Mutating a minibinder against a DUF2190 domain-containing protein

An aspartate flanked by a leucine and another aspartate marks an acidic loop on the target, a DUF2190 domain-containing protein from Deltaproteobacteria bacterium ADurb.BinA014.

Target sequence: MSQYVETSTKSFIAGATIAANTLVKLTAVGKVETAELDDAPIGVALEPAAANGHVAVKLLNCDGTVKMIAAGAISANAKVYCKNDGKCDDTTSSSEIAVGYALEAAGADGDIIEVLPFISQS

Starting binder, 82 residues: MSEEEIIARLLAEGRQIKAERDAGDASPAQADDLERRLDVLYNMAVAYVKSGELSPAKGKDIREMIANRKAQWKPWFDELRS

Predicted structure:
Amino acid sequence: MSQYVETSTKSFIAGATIAANTLVKLTAVGKVETAELDDAPIGVALEPAAANGHVAVKLLNCDGTVKMIAAGAISANAKVYCKNDGKCDDTTSSSEIAVGYALEAAGADGDIIEVLPFISQS
Amino acid sequence: MSEEEIIARLLAEGRQIKAERDAGDASPAQADDLERRLDVLYNMAVAYVKSGELSPAKGKDIREMIANRKAQWKPWFDELRS
């Protein structure tokens, strides 16, 4: 019998409204907010949250895959980066943080795709 | 300045504004200062695109980041000013 490990999911307090399937960053006060392209995201919100509500976040350095919202067209197997609105795509302008590999193509901004998040780096 | 240097400078100011918001005083003056600096940063991105020093696509990304941050922080700004 195999055991599925879900220890990568952690509850946080939302610092502002968060949509499901969006990348989130940790603020200095320990809340999470939707990540923008200049942020270092810690994970993906699994559910929507109101400001000061609880939100389950799947951390990026974990087993399994996670849904993300595409910021544009993405080829399958492309490396994807954190973009605005907690979305991802396969482009980078300078300092966007890579968050994983697309397991399916996205046709357009707004498509929800499965992503293999980054395996831990030493 | 190269496009890469322009992007780096715009993002560094954005990070400084984030750091000050996260550590900041609860005052109307702080809200005014941070919002003003976000507006200046937005307008710098517009100007760099118009001059041809920043590509339209990258300028759009930076302006969206700033606008989203303003919208995300608006309730906090409003509370400080009330």
């Amino acid at each position: 019998m195999s055991q599925y490990v879900e220890t990568s999911t952690k509850s946080f307090i939302a610092g502002a409204t968060i949509a499901a399937n969006t990348l989130v960053k940790l603020t200095a006060v320990g809340k999470v907010e939707t990540a923008e392209l200049d942020d270092a995201p810690i994970g993906v919100a699994l559910e929507p949250a109101a400001a000061n509500g609880h939100v389950a976040v799947k951390l990026l350095n974990c087993d399994g895959t996670v849904k993300m919202i595409a910021a544009g067209a993405i080829s399958a197997n492309a490396k994807v980066y954190c973009k605005n609105d907690g979305k991802c795509d396969d482009t980078t302008s300078s300092s966007e943080i890579a968050v994983g590999y697309a397991l399916e193509a996205a046709g357009a901004d707004g498509d929800i795709i499965e992503v293999l998040p980054f395996i831990s780096q030493s | 300045m190269s496009e890469e240097e322009i992007i780096a400078r715009l993002l560094a100011e954005g990070r400084q504004i984030k750091a000050e918001r996260d550590a900041g005083d609860a005052s109307p003056a702080q809200a005014d200062d941070l919002e003003r600096r976000l507006d200046v940063l937005y307008n710098m991105a517009v100007a760099y695109v118009k001059s041809g020093e920043l590509s339209p696509a990258k300028g759009k990304d930076i302006r969206e980041m700033i606008a989203n941050r303003k919208a995300q922080w608006k309730p906090w700004f409003d509370e400080l000013r009330s």

That aspartate is D38, and its loop includes E36, L37 and D39. Nearby, the target's strands present E33 and the positively charged K25. The binder faces this site with helices 1 and 3, and every mutation is made in the binder, on the best design so far. All structures and binding effects here are computed rather than measured, and they may be mistaken.

Is R69L harmful or helpful? Very harmful, according to the prediction. R69, on helix 3, forms salt bridges with the target's D38 and D39 and rests against its E36. Leucine cannot pair with these acids, which probably outweighs any relief from removing a positive charge near target K25. The candidate has no reliable modelled position and is dropped.

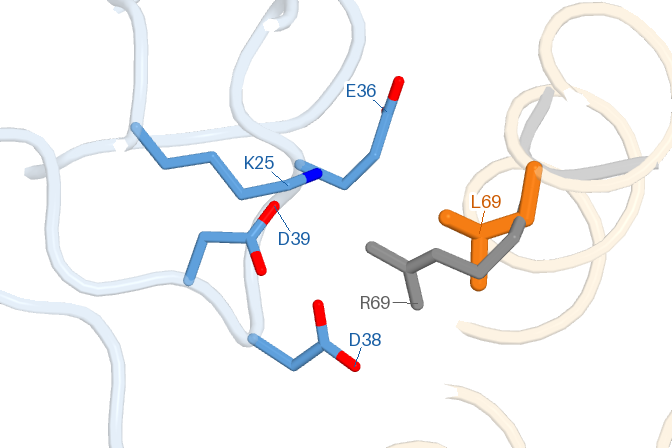
R69L is overlaid on the earlier design's pose, with the old side chain gray, the new one orange and target K25, E36, D38 and D39 blue. Here and below, any dashes link polar atoms that lie close in one sampled model; only those that persist from model to model count as bonds in the text.

Consider K18R/N68V. Does it raise, lower or preserve binding? It sharply lowers predicted binding. On helix 1, K18 pairs with target D38 and D39, while N68 on helix 3 hydrogen-bonds to target E36 and D85. Arginine keeps the charge, whereas a valine side chain cannot hydrogen-bond. Still, neither mutation is tested alone, and no dependable complex emerges to show which matters.

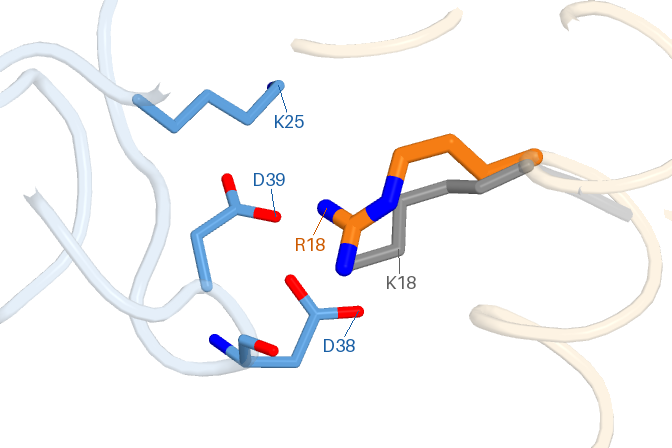
K18R is overlaid on the earlier pose beside target K25, D38 and D39.

Does E13Q hurt or help binding? It helps, in the model. This helix 1 position makes no lasting target contact as either glutamate or glutamine. Shedding a negative charge may suit an acidic site, and binder D61 no longer lies near the like-charged target E96, but direct contacts do not explain the gain. E13Q is carried forward.

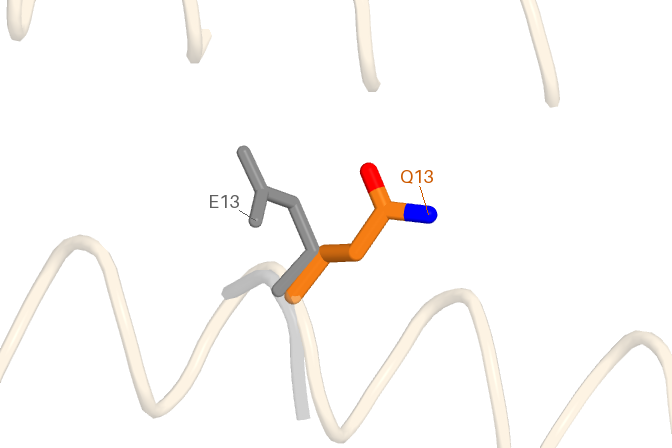
E13Q is shown with no target residue near enough to draw.

Is it true that L11K/G14K/R21K would leave binding unaffected? No, it is expected to drop steeply. Along helix 1, L11 lies against target L37, G14 grazes target D38, and R21 pairs with target E33. Lysines might seem suited to these acids, but they also replace a hydrophobic contact and add bulk where glycine has none. The candidate cannot be placed with confidence.

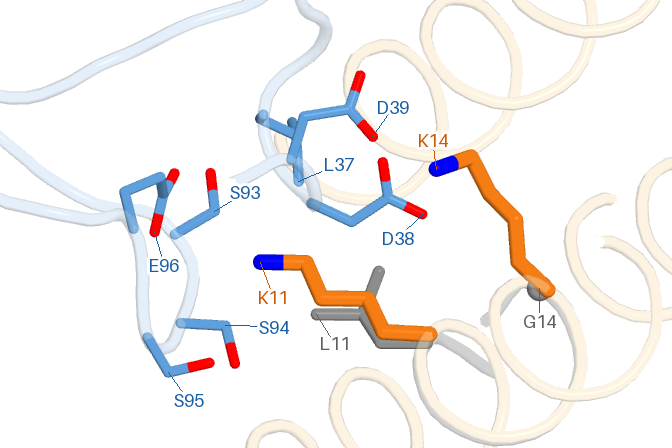
L11K and G14K are overlaid on the earlier pose near target L37 to D39 and S93 to E96.

True or false: relative to the best design so far, G14K/R21K would favor binding? False; it is predicted to disfavor binding strongly, again with no trustworthy bound arrangement. Keeping binder L11 is therefore no rescue. The trouble could lie in crowding near target D38, in altered pairing with target E33, or in both.

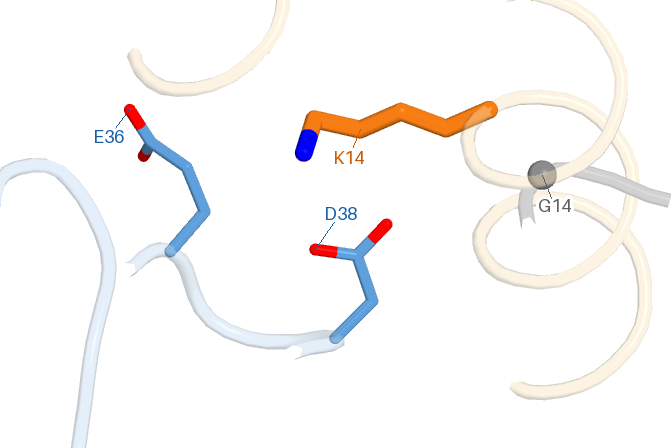
G14K is shown with target E36 and D38.

Suppose the budget covers only candidates that improve binding. Does L11K/Q72R qualify? It doesn't; computed binding falls a long way. The mutations replace the leucine resting on target L37 and a helix 3 glutamine that lies against target E33 and hydrogen-bonds to the target's K25 and T34 backbone. The new placement is too uncertain to assign blame.

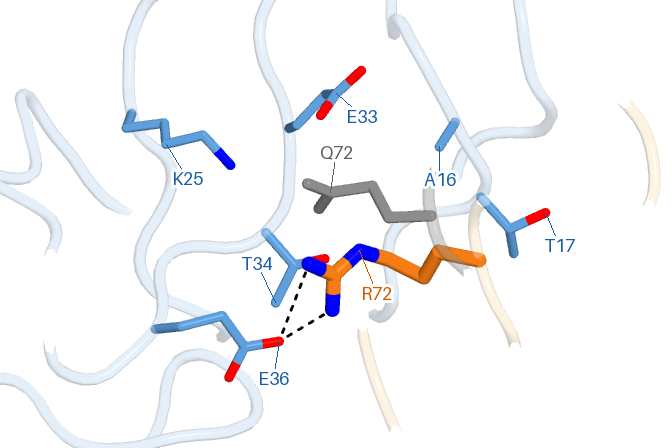
Q72R is shown with target A16, T17, K25, E33, T34 and E36.

Is R21K alone harmful or helpful? Apparently very harmful to modelled binding, leaving no convincing complex. Lysine retains the charge but is shorter and lacks arginine's broad hydrogen-bonding tip. In this design, the salt bridge to target E33 may depend on that geometry. R21K could thus account for the losses in both earlier candidates containing it.

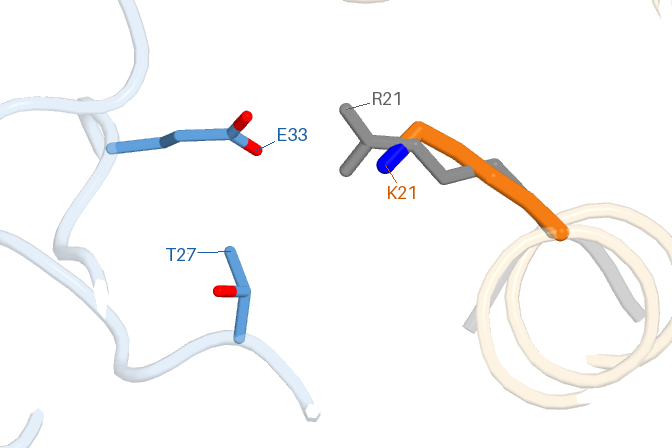
R21K is overlaid on the earlier pose beside target T27 and E33.

Consider M44E. Does it raise, lower or preserve binding? It raises predicted binding. Position 44 is on helix 2, where neither methionine nor glutamate keeps contact with the target. Binder Q72 loses its hydrogen bond to target K25, which hardly explains a gain. The added acid also cautions against a simple net-charge reading of E13Q. M44E is kept.

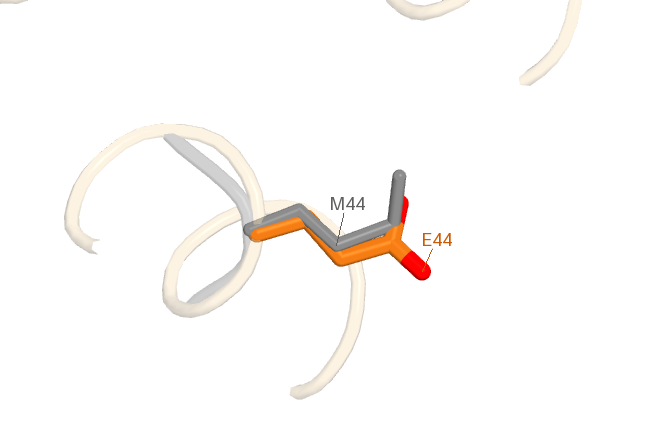
M44E is shown with no target residue close enough to appear.

Does K18E/Q72R hurt or help binding? The calculation says it helps. Reversing the charge at binder position 18 trades bridges with target D38 and D39 for one with target K25, although E18 sits near the target's acidic E33 and D39. Binder R72 keeps the packing against target E33, reaches its A16 and pairs with its E36. Matching both kinds of target charge may be the benefit, though neither mutation can claim it alone. Both are carried forward.

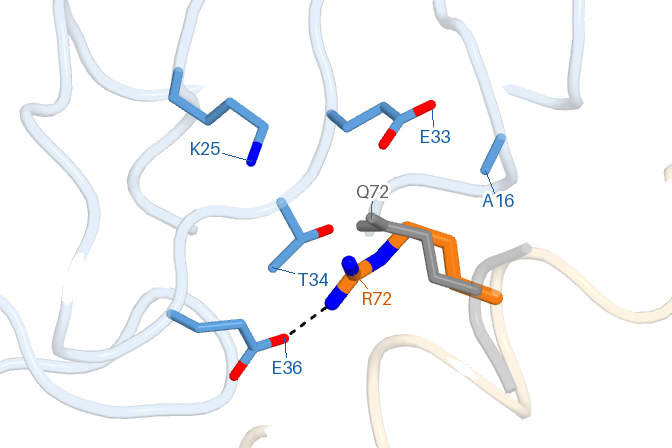
Q72R is shown among target A16, K25, E33, T34 and E36.

Is it true that E18Q would leave binding unaffected? No, a large drop is predicted. Glutamine hydrogen-bonds to target K25 and E33 and avoids acid-to-acid repulsion, but forfeits the salt bridge to K25. Elsewhere, binder R15 gains a bridge to target D38, while binder N68 loses its bond to target D85. Since the two side chains are so alike in shape, the charge on E18 seems valuable, and it stays.

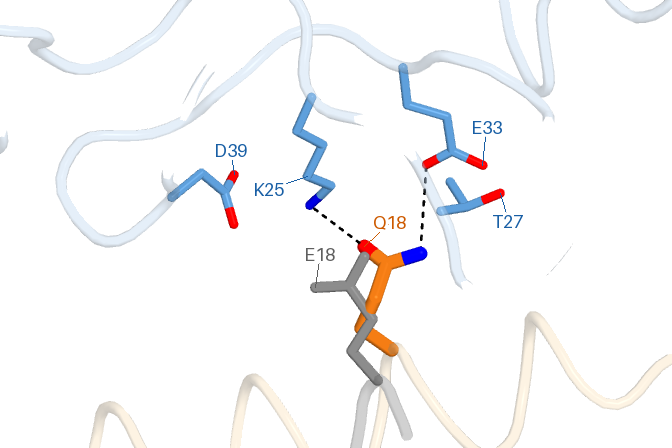
E18Q is shown with target K25, T27, E33 and D39.

True or false: on the best design so far, L11K/G14K/R21K would favor binding? True, as modelled. K11 still lies against target D38 and adds hydrogen bonds to target S94, including its backbone. K14 bridges to target D38 where glycine has no lasting contact, despite the target's K25 nearby. K21 keeps the pairing with target E33 and bonds to the backbone of target G15. Binder R15 also pairs with target D38.

All three mutations are kept, though the same set fares very badly earlier. The design has since acquired M44E and K18E/Q72R, so context matters. Perhaps the acid at binder position 18 offsets target K25 and lets helix 1 carry more lysines.

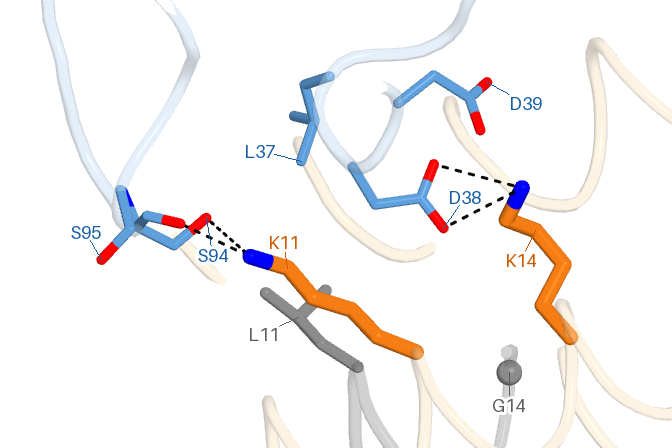
L11K and G14K are shown with target L37, D38, D39, S94 and S95.

If only improved binding earns a place in the budget, does D61S/E64D/M65L qualify? It doesn't; expected binding is far weaker. On helix 3, D61 touches target L37 and hydrogen-bonds to the target's N84 and S93, and serine keeps none of this. Position 64 stays marginal, and L65 packs against target E36 and D38 as methionine does. Binder K11 also loses its bonds to target S94. The contacts point toward D61S, but it is not tested alone.

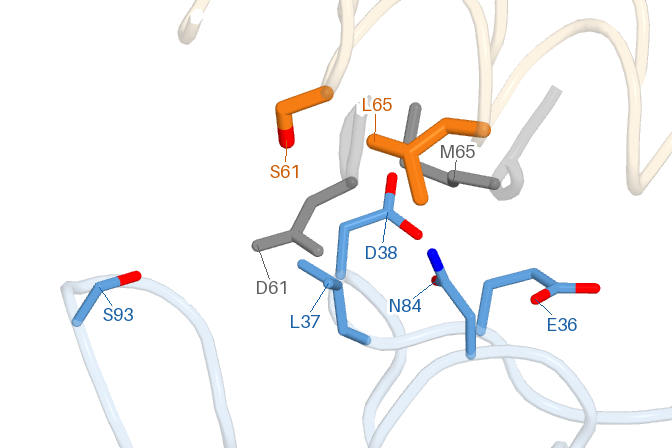
M65L and D61S are shown with target E36, L37, D38, N84 and S93.

Does I7L/R15M hurt or help binding? It is predicted to hurt. On helix 1, I7 only brushes target S94, and leucine makes no lasting contact. Uncharged methionine cannot replace the salt bridge from R15 to target D38, and binder K11 again lets go of target S94. These polar losses plausibly outweigh a new hydrogen bond from binder E64 to target N84.

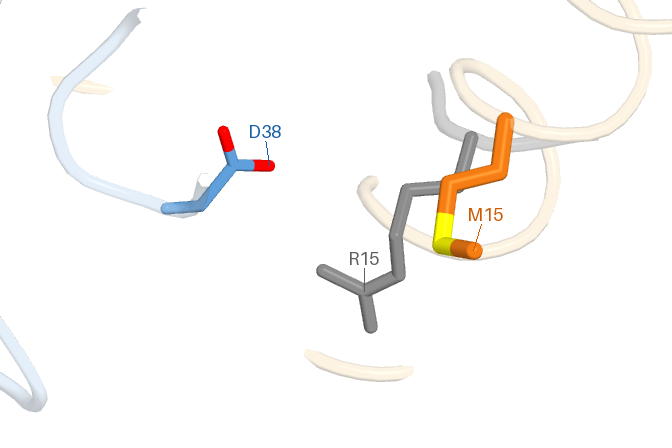
R15M is shown beside target D38.

Is it true that M65H/R69L/R72N would leave binding unaffected? No, computed binding drops heavily, with no credible docked arrangement. In the best design so far, M65 lies against target E36 and D38, R69 pairs with target E33 and D39, and R72 pairs with target D85 while resting on the target's T17 and T34. Stripping both arginines from an acidic interface is a likely cause, consistent with R69L alone, though the histidine may contribute.

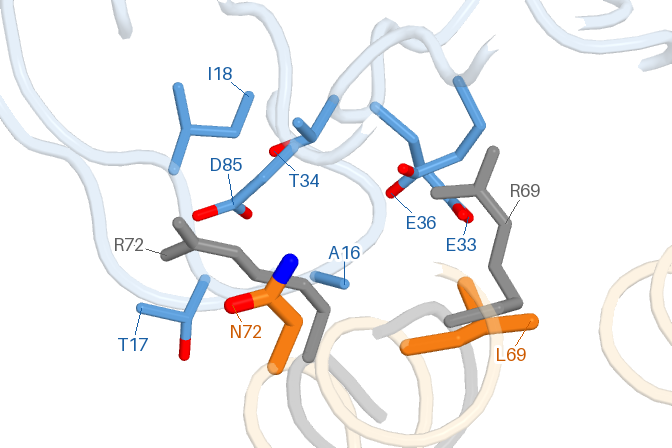
R72N and R69L are shown with target A16, T17, I18, E33, T34, E36 and D85.

True or false: K11L/K14Y/N68R would favor binding? False; the prediction is far worse, and the binder's placement is uncertain. Leucine cannot reproduce the hydrogen bonds from K11 to target S94, nor tyrosine the bridge from K14 to target D38. Arginine also adds bulk where N68 fits against target E36 and D85. Any of these could matter.

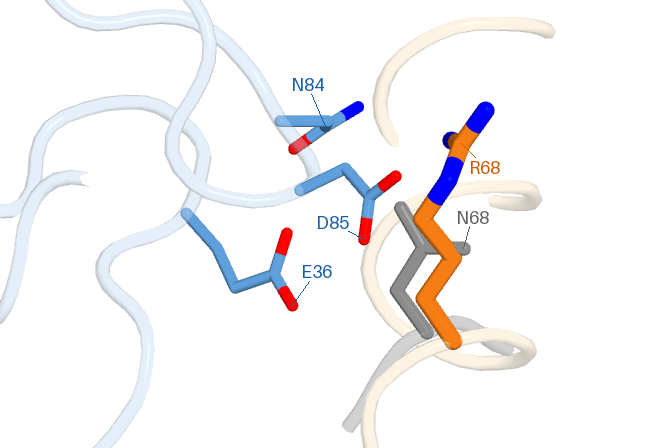
N68R is shown with target E36, N84 and D85.

With funds only for stronger binding, does N68R alone qualify? It doesn't; modelled binding goes far down. Arginine still packs against target E36 and D85 and even bridges to the latter, but the asparagine's hydrogen bond to E36 disappears. Binder K11, R15 and R72 also lose links to target S94, D38 and T17, respectively. The longer side chain may shift the binder, costing more than its salt bridge returns.

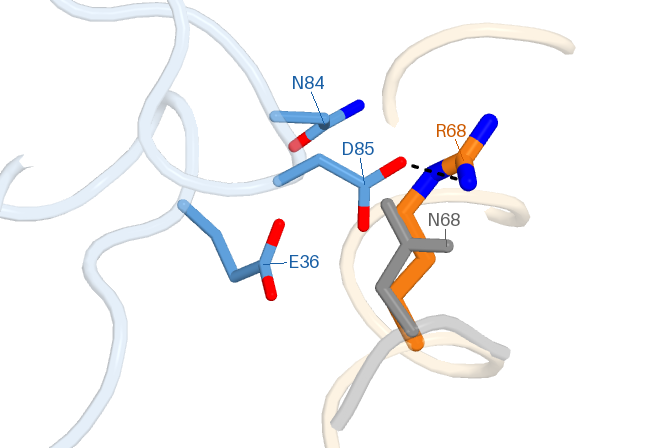
N68R, as a single mutation, is shown beside target E36, N84 and D85.

The best design overall carries L11K/E13Q/G14K/K18E/R21K/M44E/Q72R. It is predicted to bind far better than the starting design, and its interface is modelled with confidence.

Final sequence: MSEEEIIARLKAQKRQIEAEKDAGDASPAQADDLERRLDVLYNEAVAYVKSGELSPAKGKDIREMIANRKARWKPWFDELRS

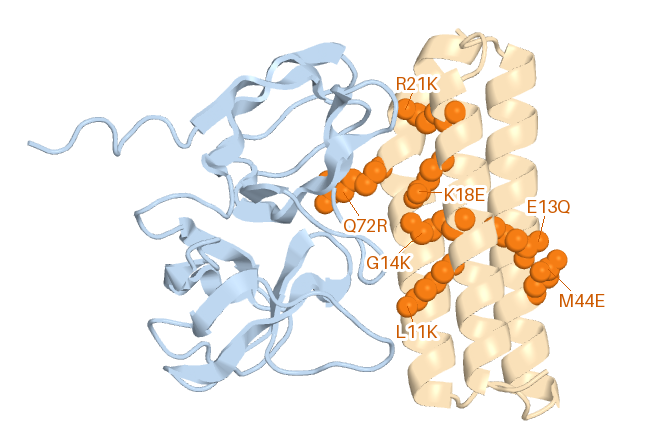
The whole final complex shows the target in pale blue and the binder in pale orange, with side chains that differ from the start as orange spheres.

The predictions favor a binder that meets the target's acids with positive side chains and its K25 with a negative one. On helix 1, that means K14 and R15 at target D38, K11 reaching target S94, a positive residue at position 21 for target E33, and E18 for target K25. The lysines at 11, 14 and 21 are favored as a set, and only in the design already carrying M44E and K18E/Q72R. Away from the interface, binder Q13 and E44 are favored for unclear reasons.

On helix 3, the predictions favor arginine at 69 for target E33 and D39, arginine at 72 for target D85, and a compact, hydrogen-bonding asparagine at 68 for target E36. They also support keeping D61 against target L37 and S93, with M65 lying across the acidic loop. They disfavor neutralizing binder E18, replacing salt-bridging residues with hydrophobic ones, and enlarging binder N68 to arginine, even with a target acid within its reach.